# Nanobody substitutions against a Sarcina acyl-CoA thioesterase

Target, an acyl-CoA thioesterase from unclassified Sarcina: MIEEEMMLKETVIQKANAFSAYNHIEMTVVKKDYAEVRLELVPESMNFRGTVHGGAYFTMADMCSGIVCRTDGRSYATQHASVEYLRAADGGVLTGRGRVIHRGRTSCVVEVRITTEEDKLVFIGTFQFACIGDKTKMVLPH

Starting nanobody, numbered sequentially: QVQLVESGGGLVQAGGSLRLSCAASGSLSGIIYTGWYRQAPGKQRELVAAITSSGETVYADSVKGRFTLSRDNAKNTVYLQMNSLKPEDTAVYYCNVYKRESYWGQGTQVTVSS

Modelled complex:
Amino acid sequence: MIEEEMMLKETVIQKANAFSAYNHIEMTVVKKDYAEVRLELVPESMNFRGTVHGGAYFTMADMCSGIVCRTDGRSYATQHASVEYLRAADGGVLTGRGRVIHRGRTSCVVEVRITTEEDKLVFIGTFQFACIGDKTKMVLPH
Amino acid sequence: QVQLVESGGGLVQAGGSLRLSCAASGSLSGIIYTGWYRQAPGKQRELVAAITSSGETVYADSVKGRFTLSRDNAKNTVYLQMNSLKPEDTAVYYCNVYKRESYWGQGTQVTVSS
Repeated sequence: MIEEEMMLKETVIQKANAFSAYNHIEMTVVKKDYAEVRLELVPESMNFRGTVHGGAYFTMADMCSGIVCRTDGRSYATQHASVEYLRAADGGVLTGRGRVIHRGRTSCVVEVRITTEEDKLVFIGTFQFACIGDKTKMVLPH
Repeated sequence: QVQLVESGGGLVQAGGSLRLSCAASGSLSGIIYTGWYRQAPGKQRELVAAITSSGETVYADSVKGRFTLSRDNAKNTVYLQMNSLKPEDTAVYYCNVYKRESYWGQGTQVTVSS
């Protein structure tokens, strides 16, 4: 798929994804095996201590990794994730960047890093997806 | 699980109009979007227009202002009104339903002569 087509398809999917919109998460870049999202923090993004809720980081990373895995044209469901919460943040905009680490016949593994506007790493996660639907359309590297 | 029947394709002069219909049947719960793709000879299939379950629409830039997608929920049918047709709109048009995976119709040929 060309990048313009990937972005258009993901735009339709994200319009159907009310949970991401409810959490103020926006898709900003879509490329083969890569995506970026941004989260504009609001008071509702915060935990009781006034720092970004762990669930907000996770939701952002889950969305980003889902966009990344679908860039091969197949459908996926989240199977597993392992995450590290590295630093607190309390405002501004977060940027999530995801890239494929592994793409197989039945699975895709995506790493997501989340940074602040000051380029500080606040979160890293590895997301494993199971291919659902037509597994025969997998594109393998040489 | 989802069956799609397209109709309304044909041969039309440049500047003319066609209306494509897509009737869906089978297991229709959980649809993320319904829409139209097209494939011209030697090219990849591309998204033309889609409508989400909540009624929001998206169009490819090449068709904005000329094509209109609408939906009749009582008939489980989507329509693509194609106005101001150009020779570059010539393609096989496929109805698509996306839920856990894509479901496709068999396609309908649209040919726009200059």

All structures and binding changes here come from computation, not experiment.

## CDR3 and the target's Lys9 and Ser75

Round 1 pairs Y98W with E101D and is predicted to be deleterious. In the starting CDR3, Tyr98 packs against the target's Ile13 and hydrogen-bonds to its Ser75, while Glu101 meets the target's Gly133 and Asp134 backbone. The variant has no reliable pose. Tryptophan's bulk may fit poorly, but the two effects cannot be separated.

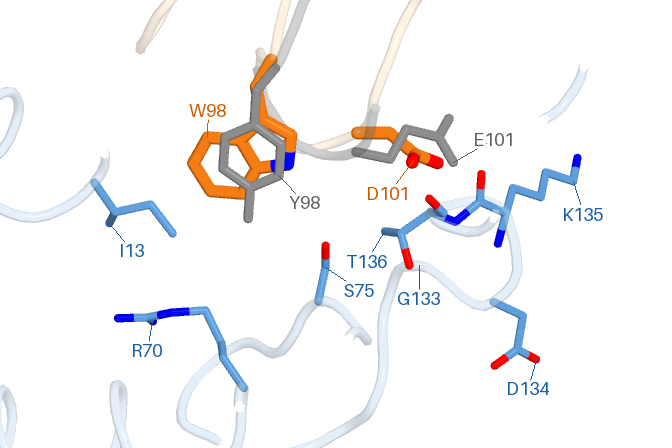
Y98W and E101D near the target's Ile13, Ser75, Gly133 and Asp134, with old side chains gray, new ones orange and target residues blue. Throughout, dashed lines are the polar contacts of just the one model drawn; the discussion ignores those that don't recur across predictions.

Round 2 tries S102D, which is predicted to be beneficial. Ser102 has no steady partner, whereas aspartate forms a salt bridge with the target's Lys9, and CDR1's Tyr33 now packs against that lysine too. The charge pair apparently outweighs the loss of Tyr98's hydrogen bond. This design becomes the incumbent.

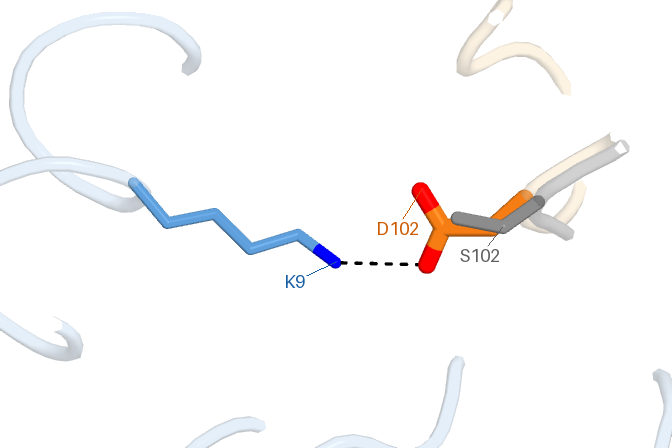
S102D beside the target's Lys9.

## CDR1, CDR2 and the target helix

In round 3, E56F with V58A is predicted to be strongly deleterious. CDR2's Val58 covers the target's Leu8, Val12 and Lys15; alanine only grazes Leu8. Position 56 leaves the target's Lys15 for Glu5 as the pose shifts, and framework Leu47 loses its backbone hydrogen bond to Glu5. Reduced nonpolar packing may let the binder slide.

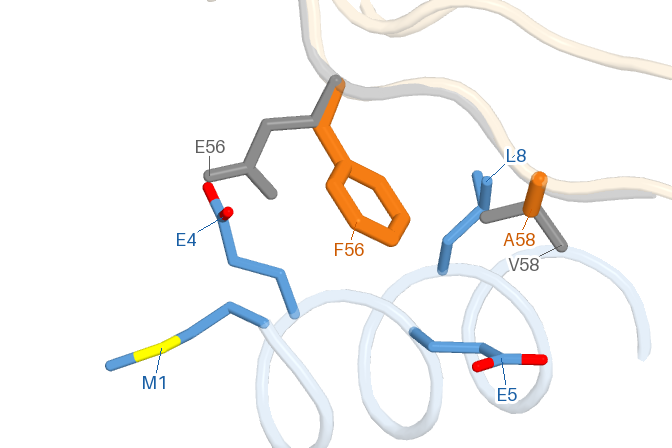
E56F and V58A near the target's Glu4, Glu5 and Leu8, with the old binder laid onto the new pose.

Round 4 combines Y33E and E56W, also predicted to be strongly deleterious. Tyr33 lies across the target's Lys9, Val12 and Ile13, and Glu56 rests against its Lys15. No dependable pose remains. A carboxylate probably suits that largely nonpolar patch poorly, though the tryptophan could also be responsible.

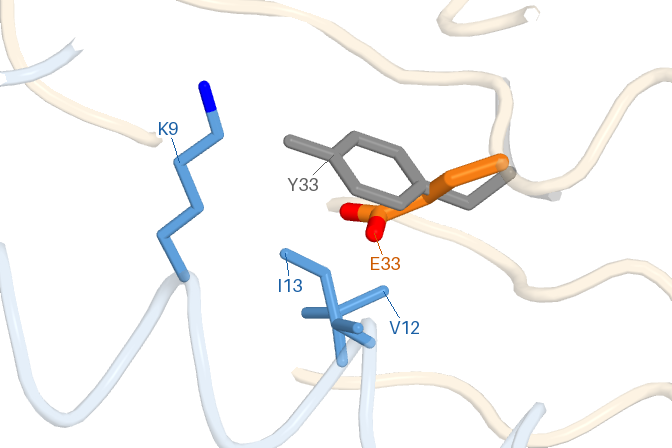
Y33E, laid onto the earlier pose, by the target's Lys9, Val12 and Ile13.

For round 5, the trio I32F, Y59S and D102N is predicted to be highly deleterious. The binder's Ile32 and Tyr59 only brush the target, but Asp102 holds the salt bridge to its Lys9. The variant cannot be placed with confidence. Removing that charge is a plausible contributor, since asparagine cannot form the bridge.

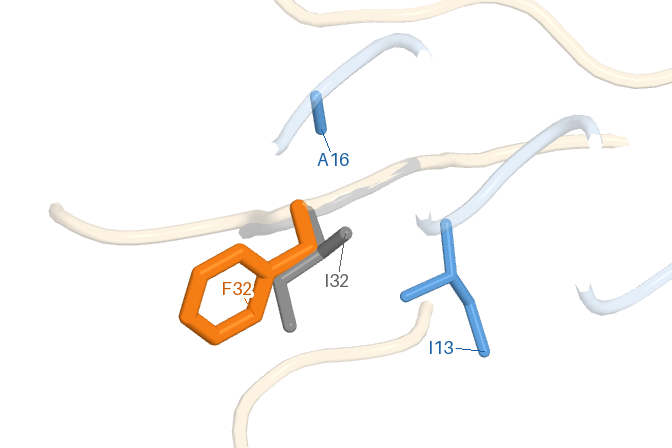
I32F, laid onto the earlier pose, near the target's Ile13 and Ala16.

Round 6 brings Y59L and Y98R, and the predicted effect is strongly deleterious. Tyr59 hardly reaches the target's Leu8, while Tyr98 packs against its Lys9 and Ile13. The new pose is uncertain, but replacing a ring with a positive charge beside a lysine could be costly.

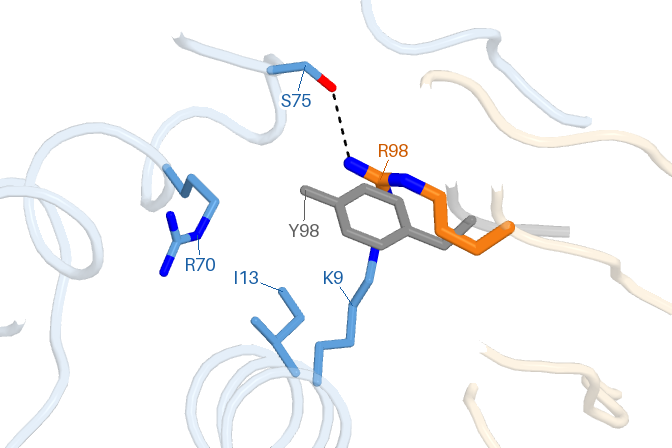
Y98R among the target's Lys9, Ile13, Arg70 and Ser75.

T52P, alone in round 7, is predicted to be neutral. CDR2's Thr52 packs against the target's Lys15 and Ala16; proline touches Val12 and Lys15 instead, and the binder's Ser54 gains a hydrogen bond to the Lys15 backbone. One compact side chain seems about as good as the other, and the incumbent stays.

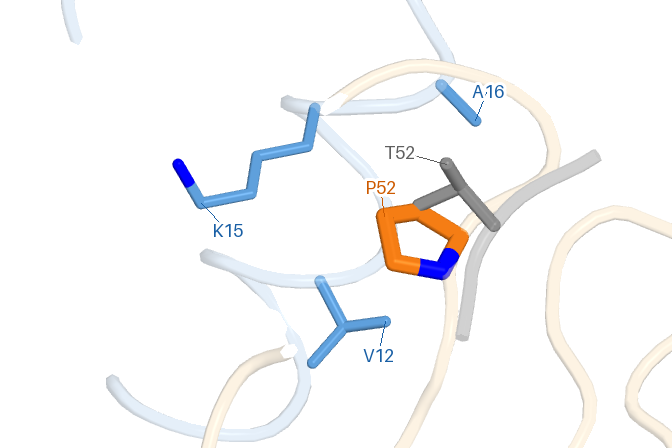
T52P against the target's Val12, Lys15 and Ala16.

Round 8 makes I32M, Y33F and E56W, together predicted to be severely deleterious. Ile32 is peripheral, Tyr33 covers the target's Lys9, Val12 and Ile13, and Glu56 touches its Lys15. Although phenylalanine keeps the ring, no credible pose emerges. E56W is shared with round 4, making it a suspect without isolating it.

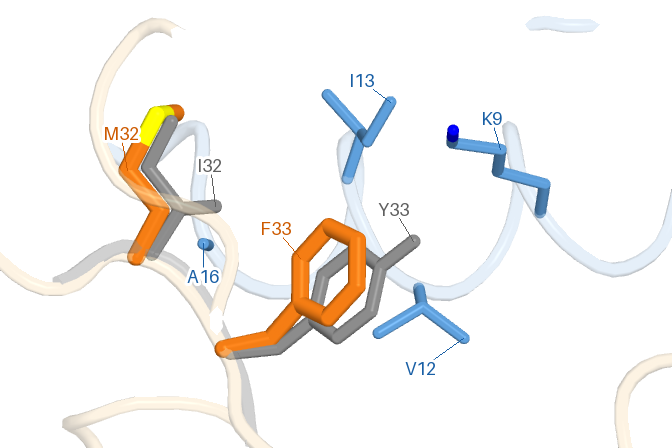
I32M and Y33F, laid onto the earlier pose, near the target's Lys9, Val12, Ile13 and Ala16.

## CDR3 and the target loop from Ile132 to Lys137

In round 9, Y98L plus D102G is predicted to be strongly deleterious. Both original residues engage the target's Lys9, Tyr98 by packing and Asp102 by charge. The variant has no trustworthy pose, perhaps because it gives up the ring and the carboxylate at once.

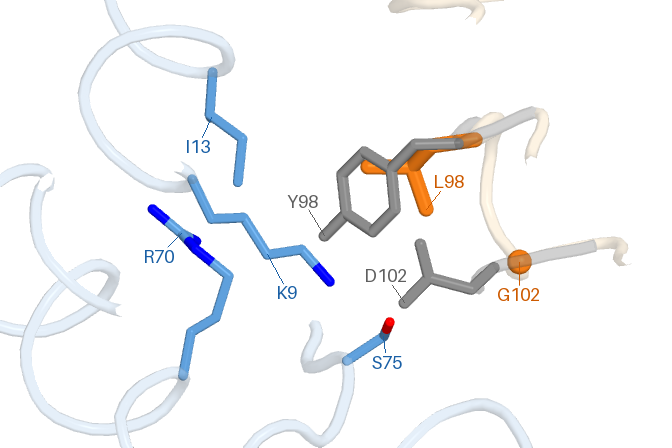
Y98L and D102G, laid onto the earlier pose, near the target's Lys9, Ile13 and Ser75.

Round 10 joins T52P, R100E and E101D, a combination predicted to be beneficial. Pro52 covers the target's Val12 as well as Lys15 and Ala16. Glu100 gives up arginine's packing on the target's Ile132 but keeps the backbone hydrogen bond to Ser75, a residue Tyr98 now bonds to again.

Where Glu101 only packed against the target's Gly133, Asp101 adds a hydrogen bond to the Asp134 backbone and a salt bridge to Lys137, despite lying near Asp134's like charge. Since T52P alone is neutral, the more acidic CDR3 is the likelier source of the gain. All three substitutions enter the incumbent.

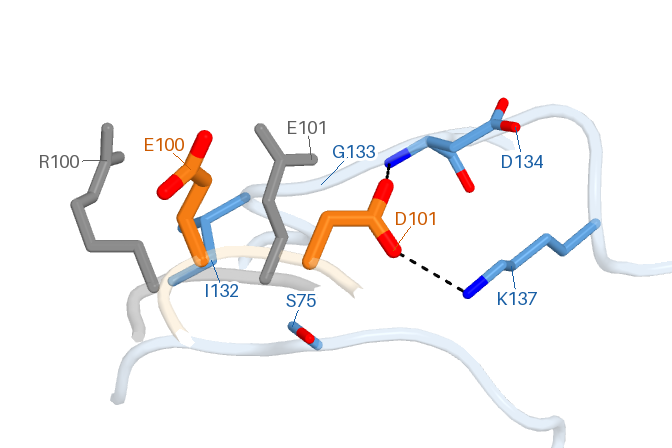
R100E and E101D beside the target's Ser75, Gly133, Asp134 and Lys137.

Round 11 tests I32P, E100N and D101R, predicted to be markedly deleterious. In the incumbent, Ile32 packs against the target's Ile13, Glu100 bonds to its Ser75, and Asp101 pairs with its Lys137. No pose is convincing afterward. Arginine might repel that lysine, and proline might distort CDR1.

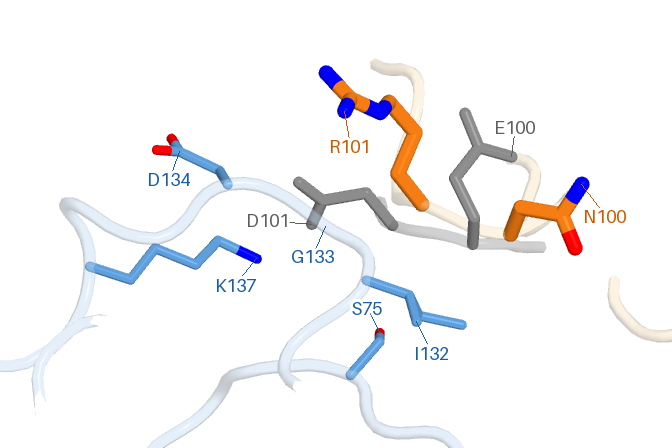
E100N and D101R, laid onto the earlier pose, near the target's Ser75, Asp134 and Lys137.

With G30N and T57I, round 12 is predicted to be beneficial. Neither position, in CDR1 and CDR2 respectively, touches the target steadily before or after, so contacts do not explain the result. An effect on loop shape is possible. Both are carried forward.

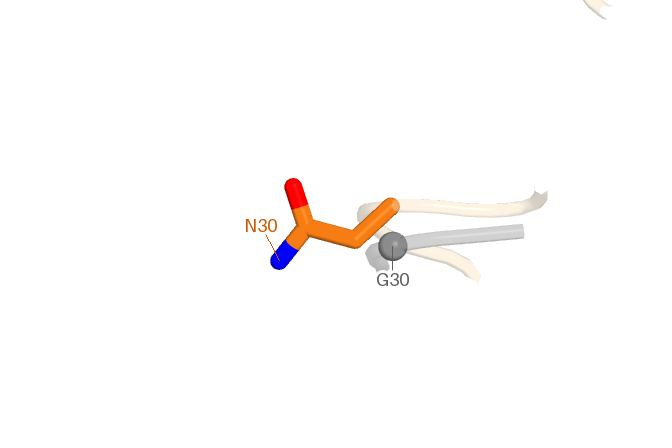
G30N, with no target residue close enough to draw.

Round 13 makes only D101Y, and the prediction is deleterious. Tyrosine packs against the target's Ile132 and Gly133 but forfeits aspartate's bonds to the Asp134 backbone and Lys137. Asp102 also loses a salt bridge it has formed with Lys137, and Tyr98 its bond to Ser75. Added packing apparently cannot replace this polar network.

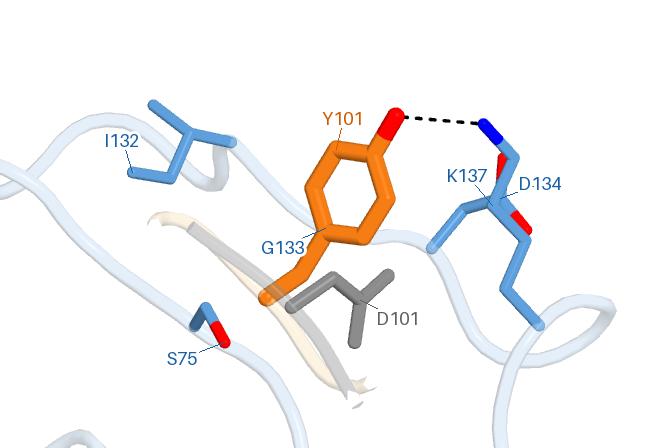
D101Y near the target's Ile132, Gly133, Asp134 and Lys137.

Round 14 restores two starting residues through E100R and D102S and is predicted to be strongly deleterious. Arg100 keeps the backbone bond to the target's Ser75 and regains Ile132. Ser102, however, loses the salt bridges to the target's Lys9 and Lys137, and both Tyr33 and Tyr98 come off Lys9. Together with round 2, this argues for aspartate at 102.

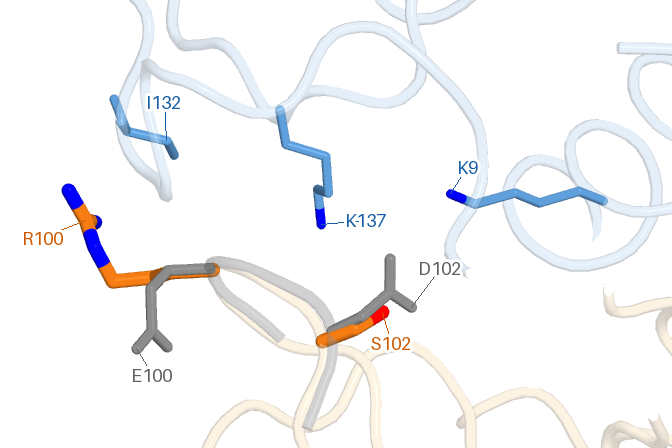
E100R and D102S near the target's Lys9, Ile132 and Lys137.

## Packing around the target's Val12, Ile13 and Lys15

The substitutions in round 15, I32R, P52A and Y98D, are predicted to be highly deleterious. Position 32 goes from marginal contact to placing a positive charge near the target's Arg70, and Ala52 loses proline's contact with the target's Val12. Asp98 keeps none of tyrosine's contacts with the target's Lys9, Ile13 and Ser75. The pose shifts, plausibly through both repulsion and lost packing.

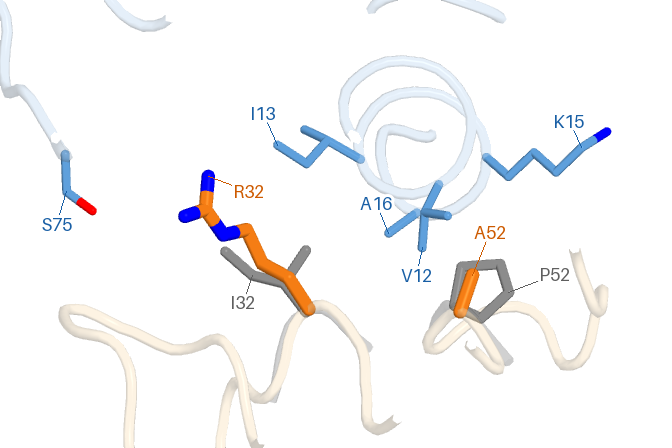
I32R and P52A near the target's Val12, Ile13, Lys15 and Ala16.

Round 16 changes one residue, V58I, and is predicted to be deleterious. Isoleucine packs against the target's Val12 and Lys15 just as valine does, so the contacts offer no explanation. The site may simply lack room for another carbon.

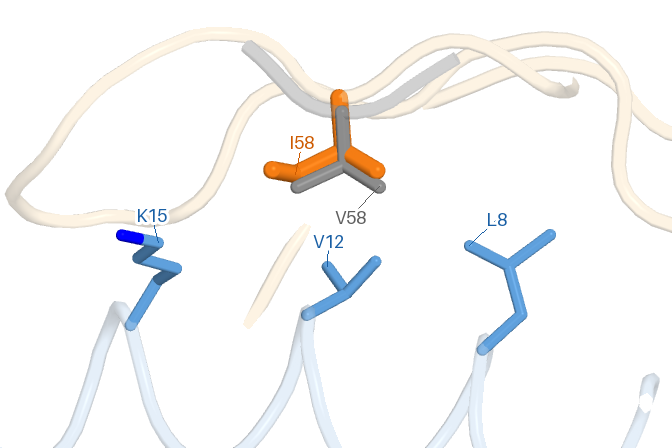
V58I beside the target's Leu8, Val12 and Lys15.

In round 17, P52A, S54P and Y59D together are predicted to be neutral. Ala52 retains only the target's Lys15, while Pro54 trades serine's hydrogen bond for packing against Lys15 and Ala16. Asp59, like tyrosine, only skims the target's Leu8. Gains and losses may cancel, and the incumbent is kept.

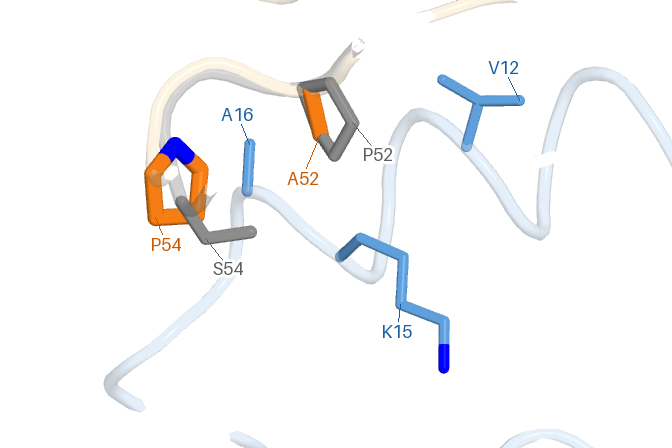
P52A and S54P near the target's Val12, Lys15 and Ala16.

## The whole interface

The best design is the round 12 incumbent, carrying G30N, T52P, T57I, R100E, E101D and S102D. It is predicted to bind far better than the start, with a confidently modelled interface.

Final sequence: QVQLVESGGGLVQAGGSLRLSCAASGSLSNIIYTGWYRQAPGKQRELVAAIPSSGEIVYADSVKGRFTLSRDNAKNTVYLQMNSLKPEDTAVYYCNVYKEDDYWGQGTQVTVSS

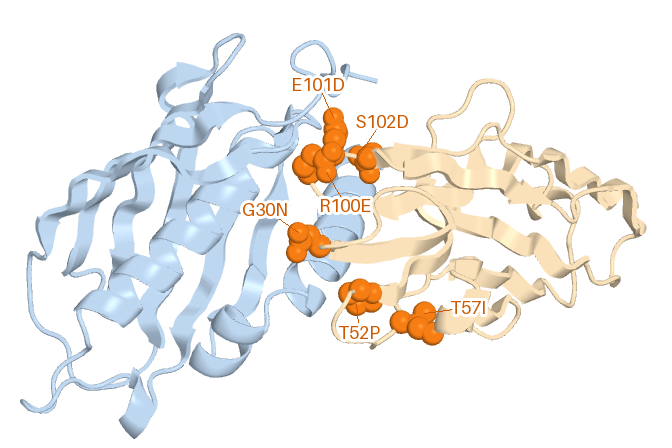
The final complex, with the target pale blue, the binder pale orange and side chains that differ from the start as orange spheres.

The predictions favor a binder that packs along the target's helix from Leu8 to Ala16 and offers acids to its lysines. Tyr33 and Tyr98 cover the target's Lys9 and Ile13, while Leu47, Ala50, Pro52 and Val58 supply compact nonpolar contacts around Leu8, Val12 and Lys15. Glu56 pairs with Lys15. In CDR3, Asp102 bridges the target's Lys9 and Lys137, Asp101 engages Lys137 and the Asp134 backbone, and position 100 holds Ser75 through its own backbone.

The clearest things to avoid are losing the aspartate at 102, tyrosine at 101 and isoleucine at 58. Every variant that replaces Tyr33 or Tyr98, or puts an aromatic residue at 56, also fares worse, though always alongside other substitutions. The binder's positions 52, 54 and 59 appear more forgiving.